Substitutions in an antibody Fv against a cupin protein

The target is a Cupin 2 conserved barrel domain protein.

Target sequence: MSNKLSLEAAAREQLQRASTEDSGRSARTVYGGHEHLLRQTLIALVAGAGLGEHANPGEATVHVLQGRVRLSTDSSSWDGRRGDLIVVPDDRHRLEALEDSAILLTVAKQTRPAPS

Starting Fv, numbered sequentially along each chain (H: heavy, L: light, target residues unprefixed): VH: EVQLVESGAEVKKPGSSVKVSCKASGGSFRGSSFSWVRQAPGQGLEWMGRISPLYGITRYAQKFQGRVTITADESTSTAYMELSSLRSEDTAVYYCARADSPLNPFIFDYWGQGTTVTVSS VL: QSALTQPASVSGSLGQSVTISCTGTSSDVGRLLAVSWYQQHPGKAPNLMIYDGTRASGVSNRFSGSKSGNTASLTISGLQAEDEADYYCSSVTSSPQLVFGGGTKLTVL

A model of the two together, with the target as the first chain:
Amino acid sequence: MSNKLSLEAAAREQLQRASTEDSGRSARTVYGGHEHLLRQTLIALVAGAGLGEHANPGEATVHVLQGRVRLSTDSSSWDGRRGDLIVVPDDRHRLEALEDSAILLTVAKQTRPAPS
Amino acid sequence: EVQLVESGAEVKKPGSSVKVSCKASGGSFRGSSFSWVRQAPGQGLEWMGRISPLYGITRYAQKFQGRVTITADESTSTAYMELSSLRSEDTAVYYCARADSPLNPFIFDYWGQGTTVTVSS
Amino acid sequence: QSALTQPASVSGSLGQSVTISCTGTSSDVGRLLAVSWYQQHPGKAPNLMIYDGTRASGVSNRFSGSKSGNTASLTISGLQAEDEADYYCSSVTSSPQLVFGGGTKLTVL
Repeated sequence: MSNKLSLEAAAREQLQRASTEDSGRSARTVYGGHEHLLRQTLIALVAGAGLGEHANPGEATVHVLQGRVRLSTDSSSWDGRRGDLIVVPDDRHRLEALEDSAILLTVAKQTRPAPS
Repeated sequence: EVQLVESGAEVKKPGSSVKVSCKASGGSFRGSSFSWVRQAPGQGLEWMGRISPLYGITRYAQKFQGRVTITADESTSTAYMELSSLRSEDTAVYYCARADSPLNPFIFDYWGQGTTVTVSS
Repeated sequence: QSALTQPASVSGSLGQSVTISCTGTSSDVGRLLAVSWYQQHPGKAPNLMIYDGTRASGVSNRFSGSKSGNTASLTISGLQAEDEADYYCSSVTSSPQLVFGGGTKLTVL
């Protein structure tokens, strides 16, 4: 019933899940789906874990909820810590956890699905 | 003053287990991260795993997965490492190492004195 | 073999500078994420000297760290007798595991 989620509590839960995964990663979609232009995914990364190179399907930001991360392209990098917002470039990019971290990835899809 | 004091030297038989303790004093136990690093005679340093007590995060080196258990007891400010199914190759000095951030396990500001574990028949 | 390669030994005379290298030769460790350097005297626990290019508290400014490409370097200027020790680098793999280099014995001549 609630339209509210504690991102702080969710980050702790996802970090515990990530700590038991071989990859050191765990993710949870907190908003979105086929009928939404906005998608928000909470991603937990134990220190040293990361997301490989890719491009997003639209505009994206990374909000660091906990820890410290580095977002990199071939030519640039940005370090973000708790409270920072990183605007994700269009280029191929990667994300690496410098500490045990949790982020909120927000993606805005470029077009609304056509009405059926 | 931050200090880490490890339990005393041990002599073990192959196939048994050993549990080394690391009593921490000074600073915040919950605010710290603890690693175990071993060094065989004449050899280099080898990371075994870590615990971050505040968030209950544990990670183990792949080589030791299944044989090592790292725990912490906040009430006694003590970290533990238990290594099972001991072999002669496990003969080493076992260090506990402390980072003063629960989220930054790679900065080992403080080290225990080391615990010698000898595995022989 | 360690995923981080260090020379087995280096030497230098009192007052000179030396550099110890630490090379990650695969994509797994070539990132050199969270590189740290430790000094270890015989019979003693290691001491943190440098982490990500920053000197640890209380460490002389004669010690500095840098990295370029897949190689990190520890430079010790104005060598003193007490600098004679073993030196280890560490970094994090993509799996993620903390790894140490094989160690470098520094001899002060």

Every structure and binding outcome here is computed rather than measured.

Would H:Tyr55→Asn, H:Ile57→Val, H:Arg59→Thr and H:Leu103→His together hurt how this binder sticks to the target? In CDR-H2, the tyrosine lies against Arg12 and Gln66 and makes a backbone hydrogen bond with Gln16. The isoleucine touches Leu15 and Asp100, while the arginine rests on Ser19 and Val46 and hydrogen-bonds to the backbone of Ser19 and Glu21. In CDR-H3, the leucine touches Gln66 and pairs its backbone with that of Asp100.

Yes, they are predicted to hurt badly, leaving no reliable bound structure. Shortening the CDR-H2 side chains may strip away packing and hydrogen bonds, though no single substitution can be blamed.

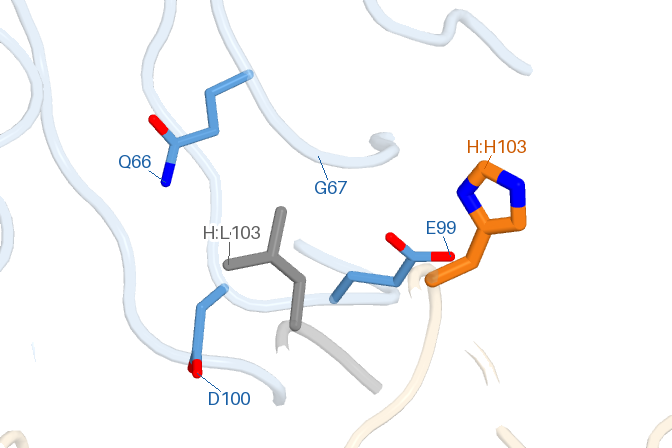
H:Leu103→His overlaid on the earlier pose, old side chain gray and new orange, with target Gln66, Glu99 and Asp100 in blue. The close-ups each come from a single predicted structure, whose polar contacts are dashed; some don't hold up in repeat predictions, and the text doesn't count them.

How would you rate H:Leu103→Phe with L:Ser95→Asp for affinity: positive, negative or null? The leucine sits against Gln66, and the serine, in CDR-L3, only grazes Asp22.

Strongly negative, by prediction. The antibody cannot be placed with confidence. The ring might crowd its neighbours, or the new carboxylate might repel Asp22; this step cannot separate the two.

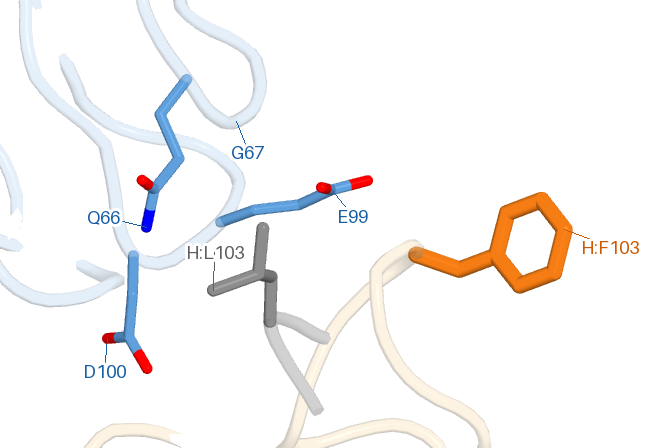
H:Leu103→Phe overlaid on the earlier pose, near target Gln66, Glu99 and Asp100.

H:Phe106, in CDR-H3, rests on Ala47. The H:Phe106→Asp variant and the starting design bind about equally: true or false?

False; the variant is predicted to bind far worse, and its position on the target is uncertain. Alanine offers a small nonpolar surface, which a ring can cover but which probably cannot repay the cost of stripping water from a carboxylate.

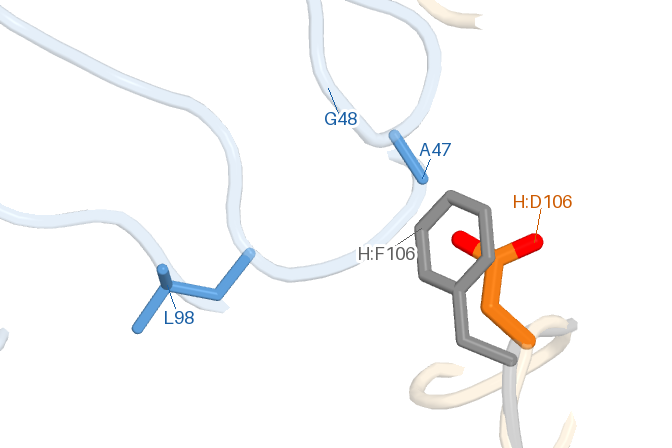
H:Phe106→Asp overlaid on the earlier pose, near target Ala47, Gly48 and Leu98.

What is the likely effect of H:Ile57→Asn, H:Thr58→Val, H:Pro105→Ala and L:Leu33→Ile? The isoleucine meets Leu15 and Asp100, the threonine brushes Ser19, the proline lies on Ala47, and the CDR-L1 leucine touches Gly48.

A large predicted loss, with no dependable complex to inspect. A polar amide beside Leu15 or a looser CDR-H3 without its proline could contribute, but neither is tested alone.

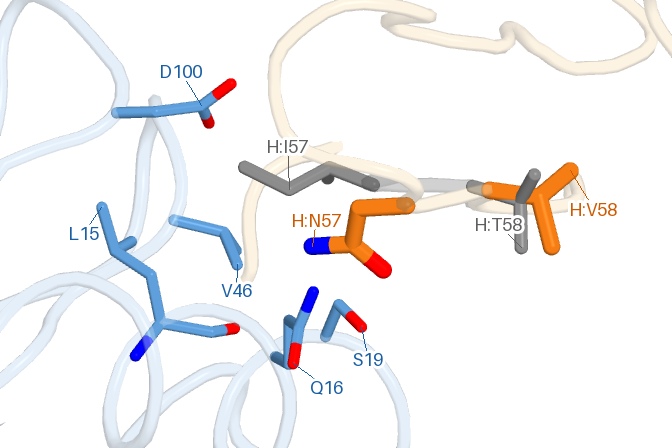
H:Ile57→Asn and H:Thr58→Val overlaid on the earlier pose, near target Leu15, Ser19 and Asp100.

How would binding shift if the binder took on H:Leu103→Phe alone? Recall that the leucine contacts Gln66 and shares a backbone hydrogen bond with Asp100.

It is predicted to strengthen, making this the best design so far. The phenylalanine keeps both interactions and also packs against Glu99 and Asp100, so its broader surface may be what helps. Elsewhere, H:Tyr55 trades Gln66 for Leu15, H:Ile57 reaches Ser19, and H:Arg59 bonds to the backbone of Asp22. The earlier paired loss now points to L:Ser95→Asp, plausibly through repulsion from Asp22.

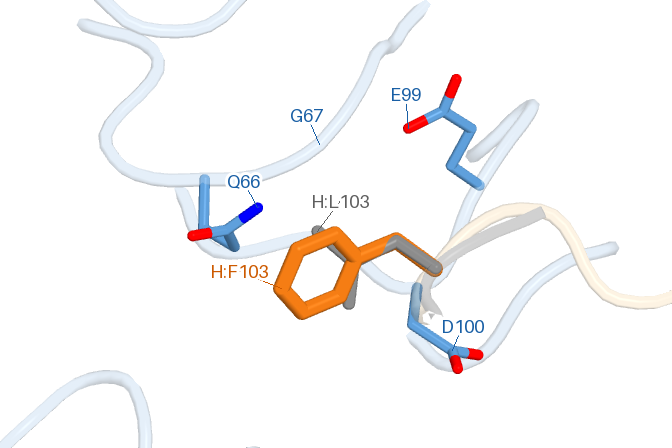
H:Leu103→Phe beside target Gln66, Glu99 and Asp100.

How does the reversal H:Phe103→Leu look for binding when joined by L:Ala56→Ile, L:Val92→Leu and L:Gln97→Glu? The ring covers Gln66, Glu99 and Asp100, and the CDR-L3 valine touches Gly48. The CDR-L2 alanine and CDR-L3 glutamine make no lasting target contact.

Promising: predicted binding improves, and all four substitutions are carried forward. H:Leu103 gives up only Glu99, L:Leu92 still meets Gly48, and the other two remain unengaged. L:Leu33 leaves Gly48, while L:Asp52 gains salt bridges to Arg68 and Arg70. The light-chain substitutions may collectively settle that chain against these basic residues.

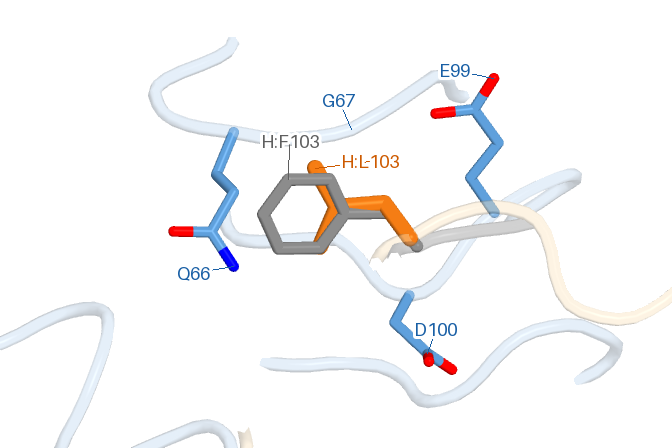
H:Phe103→Leu beside target Gln66, Glu99 and Asp100.

Would H:Ala99→Ser and H:Asp109→Leu hurt the binder's hold? These residues sit at opposite ends of CDR-H3, and neither consistently touches the target.

No, they are actually predicted to help, and both are kept. The new side chains also stay off the target, but H:Leu54 gains a backbone hydrogen bond with Arg12, while H:Arg30 comes near that same positive charge. The effect is probably indirect, perhaps through loop shape; the contacts do not settle it.

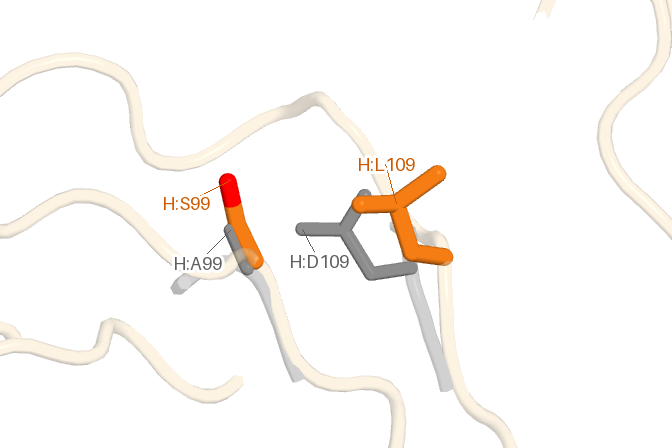
H:Ala99→Ser and H:Asp109→Leu, with no target residue close enough to draw.

Is H:Leu54→Ile with H:Pro102→Asn positive, negative or null for affinity? The leucine makes that bond with Arg12, and the CDR-H3 proline just skims Asp100.

Negative, the prediction says, so the pair is dropped. H:Ile54 has no stable contact, and H:Asn102 still only skims Asp100. H:Tyr55 loses its packing on Gln66, H:Leu103 loses its packing on Asp100, and H:Arg30 moves away from Arg12. Branching near the backbone, removing a proline, or both may reshape the loops.

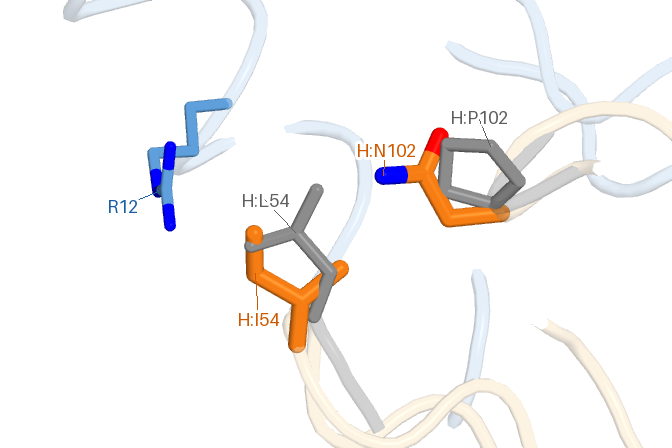
H:Leu54→Ile and H:Pro102→Asn, with target Arg12.

L:Gly30, in CDR-L1, has no regular partner on the target. True or false: the L:Gly30→Lys variant and the best design so far bind about equally?

True, as modelled, and the glycine stays. The lysine finds no partner either, which probably explains the indifference. Framework residue L:Lys67 is no longer near the like-charged Arg70, without evident benefit.

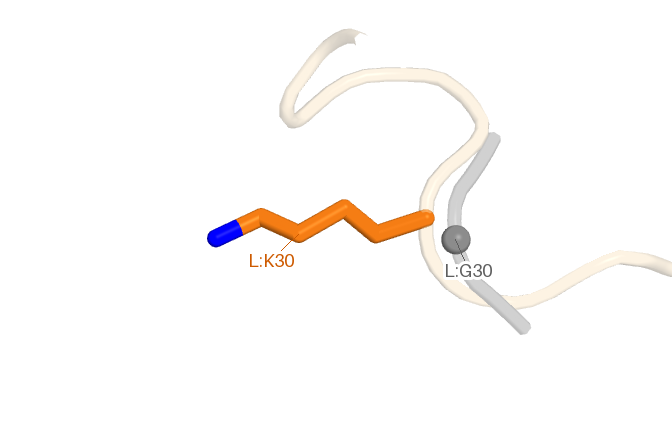
L:Gly30→Lys, with no target residue close enough to draw.

What effect should we expect from H:Tyr55→Glu, H:Ile57→His, H:Leu103→Ser and H:Asn104→Arg? The tyrosine engages Arg12, Gln16 and Gln66, and the isoleucine Leu15, Ser19 and Asp100. The leucine lies on Gln66 and Asp100, and the asparagine on Glu99.

A severe loss in computed binding, with no trustworthy placement. Glutamate near Arg12 and arginine near Glu99 sound complementary, but any attraction presumably fails to make up for the aromatic and aliphatic surface removed in the same step.

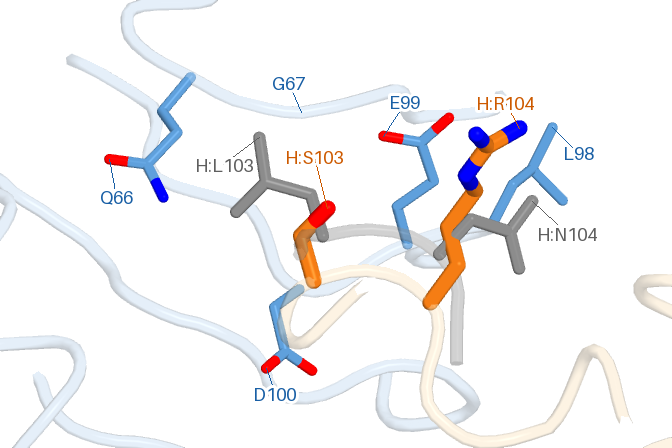
H:Leu103→Ser and H:Asn104→Arg overlaid on the earlier pose, near target Gln66, Glu99 and Asp100.

Which way would binding move with H:Ser99→Ala, H:Asn104→Glu, H:Leu109→Glu and L:Ile56→Ala? Of the outgoing residues, only the asparagine steadily touches the target, at Glu99.

It is expected to weaken sharply. H:Glu104 forms a salt bridge with Arg68 but still presses against Glu99, acid beside acid. H:Leu103 loses Gln66, and L:Asp52 loses its bridge to Arg70. Repulsion is plausible, though this step also removes substitutions that accompanied earlier gains.

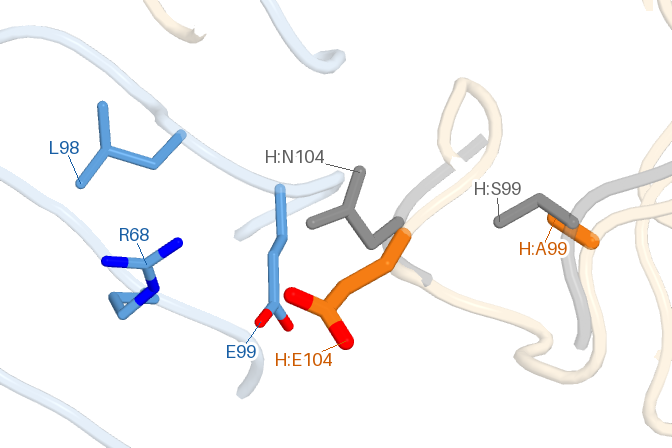
H:Asn104→Glu and H:Ser99→Ala, with target Arg68, Leu98 and Glu99.

How does H:Thr58→Ile look for binding? This CDR-H2 threonine makes only glancing contact with Ser19.

Unremarkable, with predicted binding about unchanged, so it is not adopted. The isoleucine hardly reaches Ser19 either, probably leaving its extra nonpolar surface unused. H:Tyr55 gains a hydrogen bond to Gln66, while H:Leu103 slips off that residue.

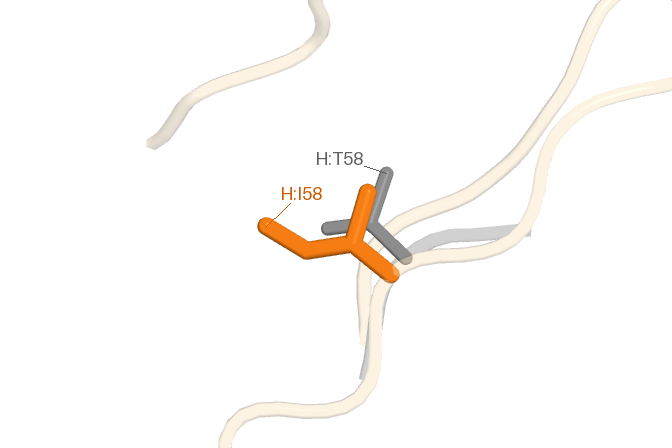
H:Thr58→Ile, with no target residue close enough to draw.

Would H:Asn104→Glu on its own hurt binding? The asparagine's neutral side chain sits against Glu99.

Yes, it is predicted to hurt greatly. The glutamate stays against Glu99, this time without a bridge to Arg68. New packing of H:Tyr55 on Leu15, H:Pro105 on Asp100 and L:Leu92 on Ala47 does not compensate, and L:Arg31 loses its packing on Arg94. This substitution suffices for a large loss, most likely through charge repulsion.

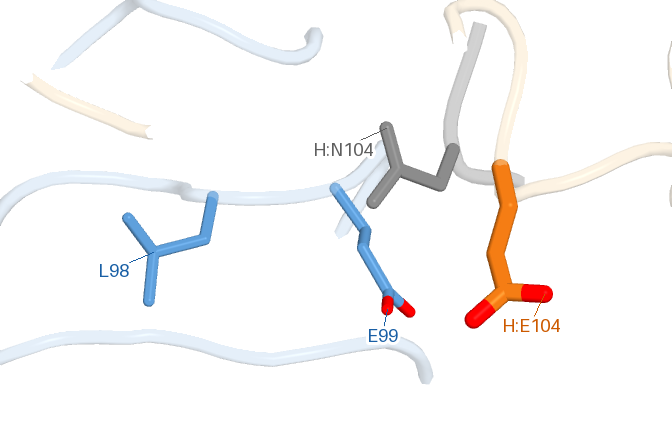
H:Asn104→Glu beside target Leu98 and Glu99.

Where would you put H:Leu103→Asp for affinity: positive, negative or null? The leucine packs against Gln66 and Asp100 and bonds to the latter's backbone.

Negative, by prediction, so the leucine stays. The aspartate keeps the backbone bond and the Gln66 contact, even adding a hydrogen bond there. But it stops packing on Asp100 and brings its charge near Glu99, which probably outweighs that addition. L:Arg31 again loses its packing on Arg94.

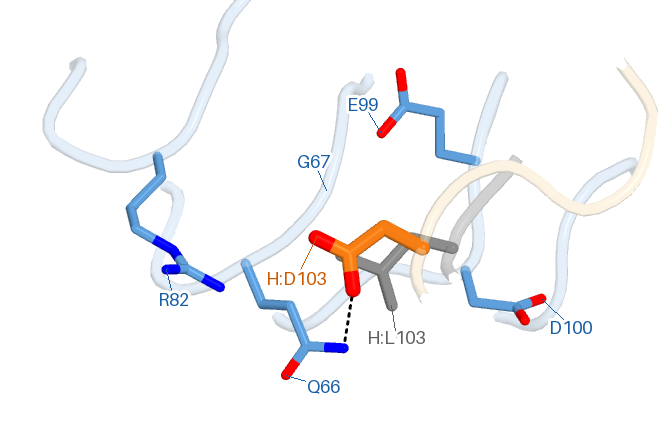
H:Leu103→Asp beside target Gln66, Arg82, Glu99 and Asp100.

The best design overall carries H:Ala99→Ser, H:Asp109→Leu, L:Ala56→Ile, L:Val92→Leu and L:Gln97→Glu. It has a confidently modelled interface and is predicted to bind far better than the start, although only L:Leu92 among the new residues steadily touches the target.

Final sequence: VH: EVQLVESGAEVKKPGSSVKVSCKASGGSFRGSSFSWVRQAPGQGLEWMGRISPLYGITRYAQKFQGRVTITADESTSTAYMELSSLRSEDTAVYYCARSDSPLNPFIFLYWGQGTTVTVSS VL: QSALTQPASVSGSLGQSVTISCTGTSSDVGRLLAVSWYQQHPGKAPNLMIYDGTRISGVSNRFSGSKSGNTASLTISGLQAEDEADYYCSSLTSSPELVFGGGTKLTVL

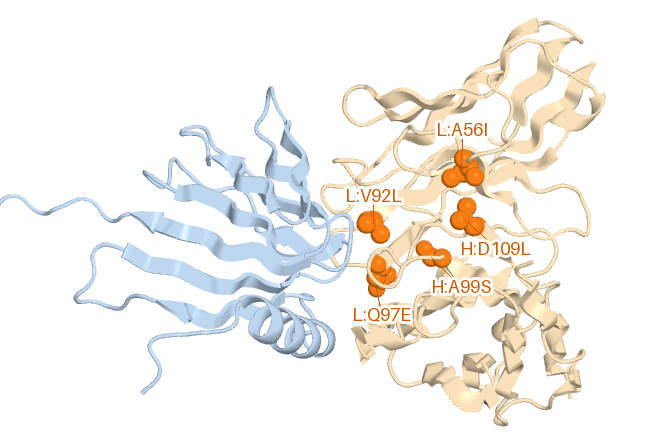
The final complex, target pale blue and binder pale orange, with side chains that differ from the start as orange spheres.

So what does this target want? The predictions favor a CDR-H2 with aromatic H:Tyr55, aliphatic H:Ile57 and hydrogen-bonding H:Arg59 along the target's Arg12–Ser19 helix and the following loop, though these positions change only in groups. In CDR-H3 they favor hydrophobic leucine or phenylalanine at H:103, neutral H:Asn104 beside Glu99, and nonpolar H:Pro105 and H:Phe106 over Ala47. L:Leu92 and L:Pro96 extend that packing across Gly48, while H:Arg50 pairs with Asp100 and L:Asp52 with Arg68 and Arg70.

The predictions disfavor acids at H:103, H:104 and H:106, and apparently at L:95, as well as wholesale replacement of packing residues with small or polar ones. They favor preserving that core and exploring the loop positions that support it.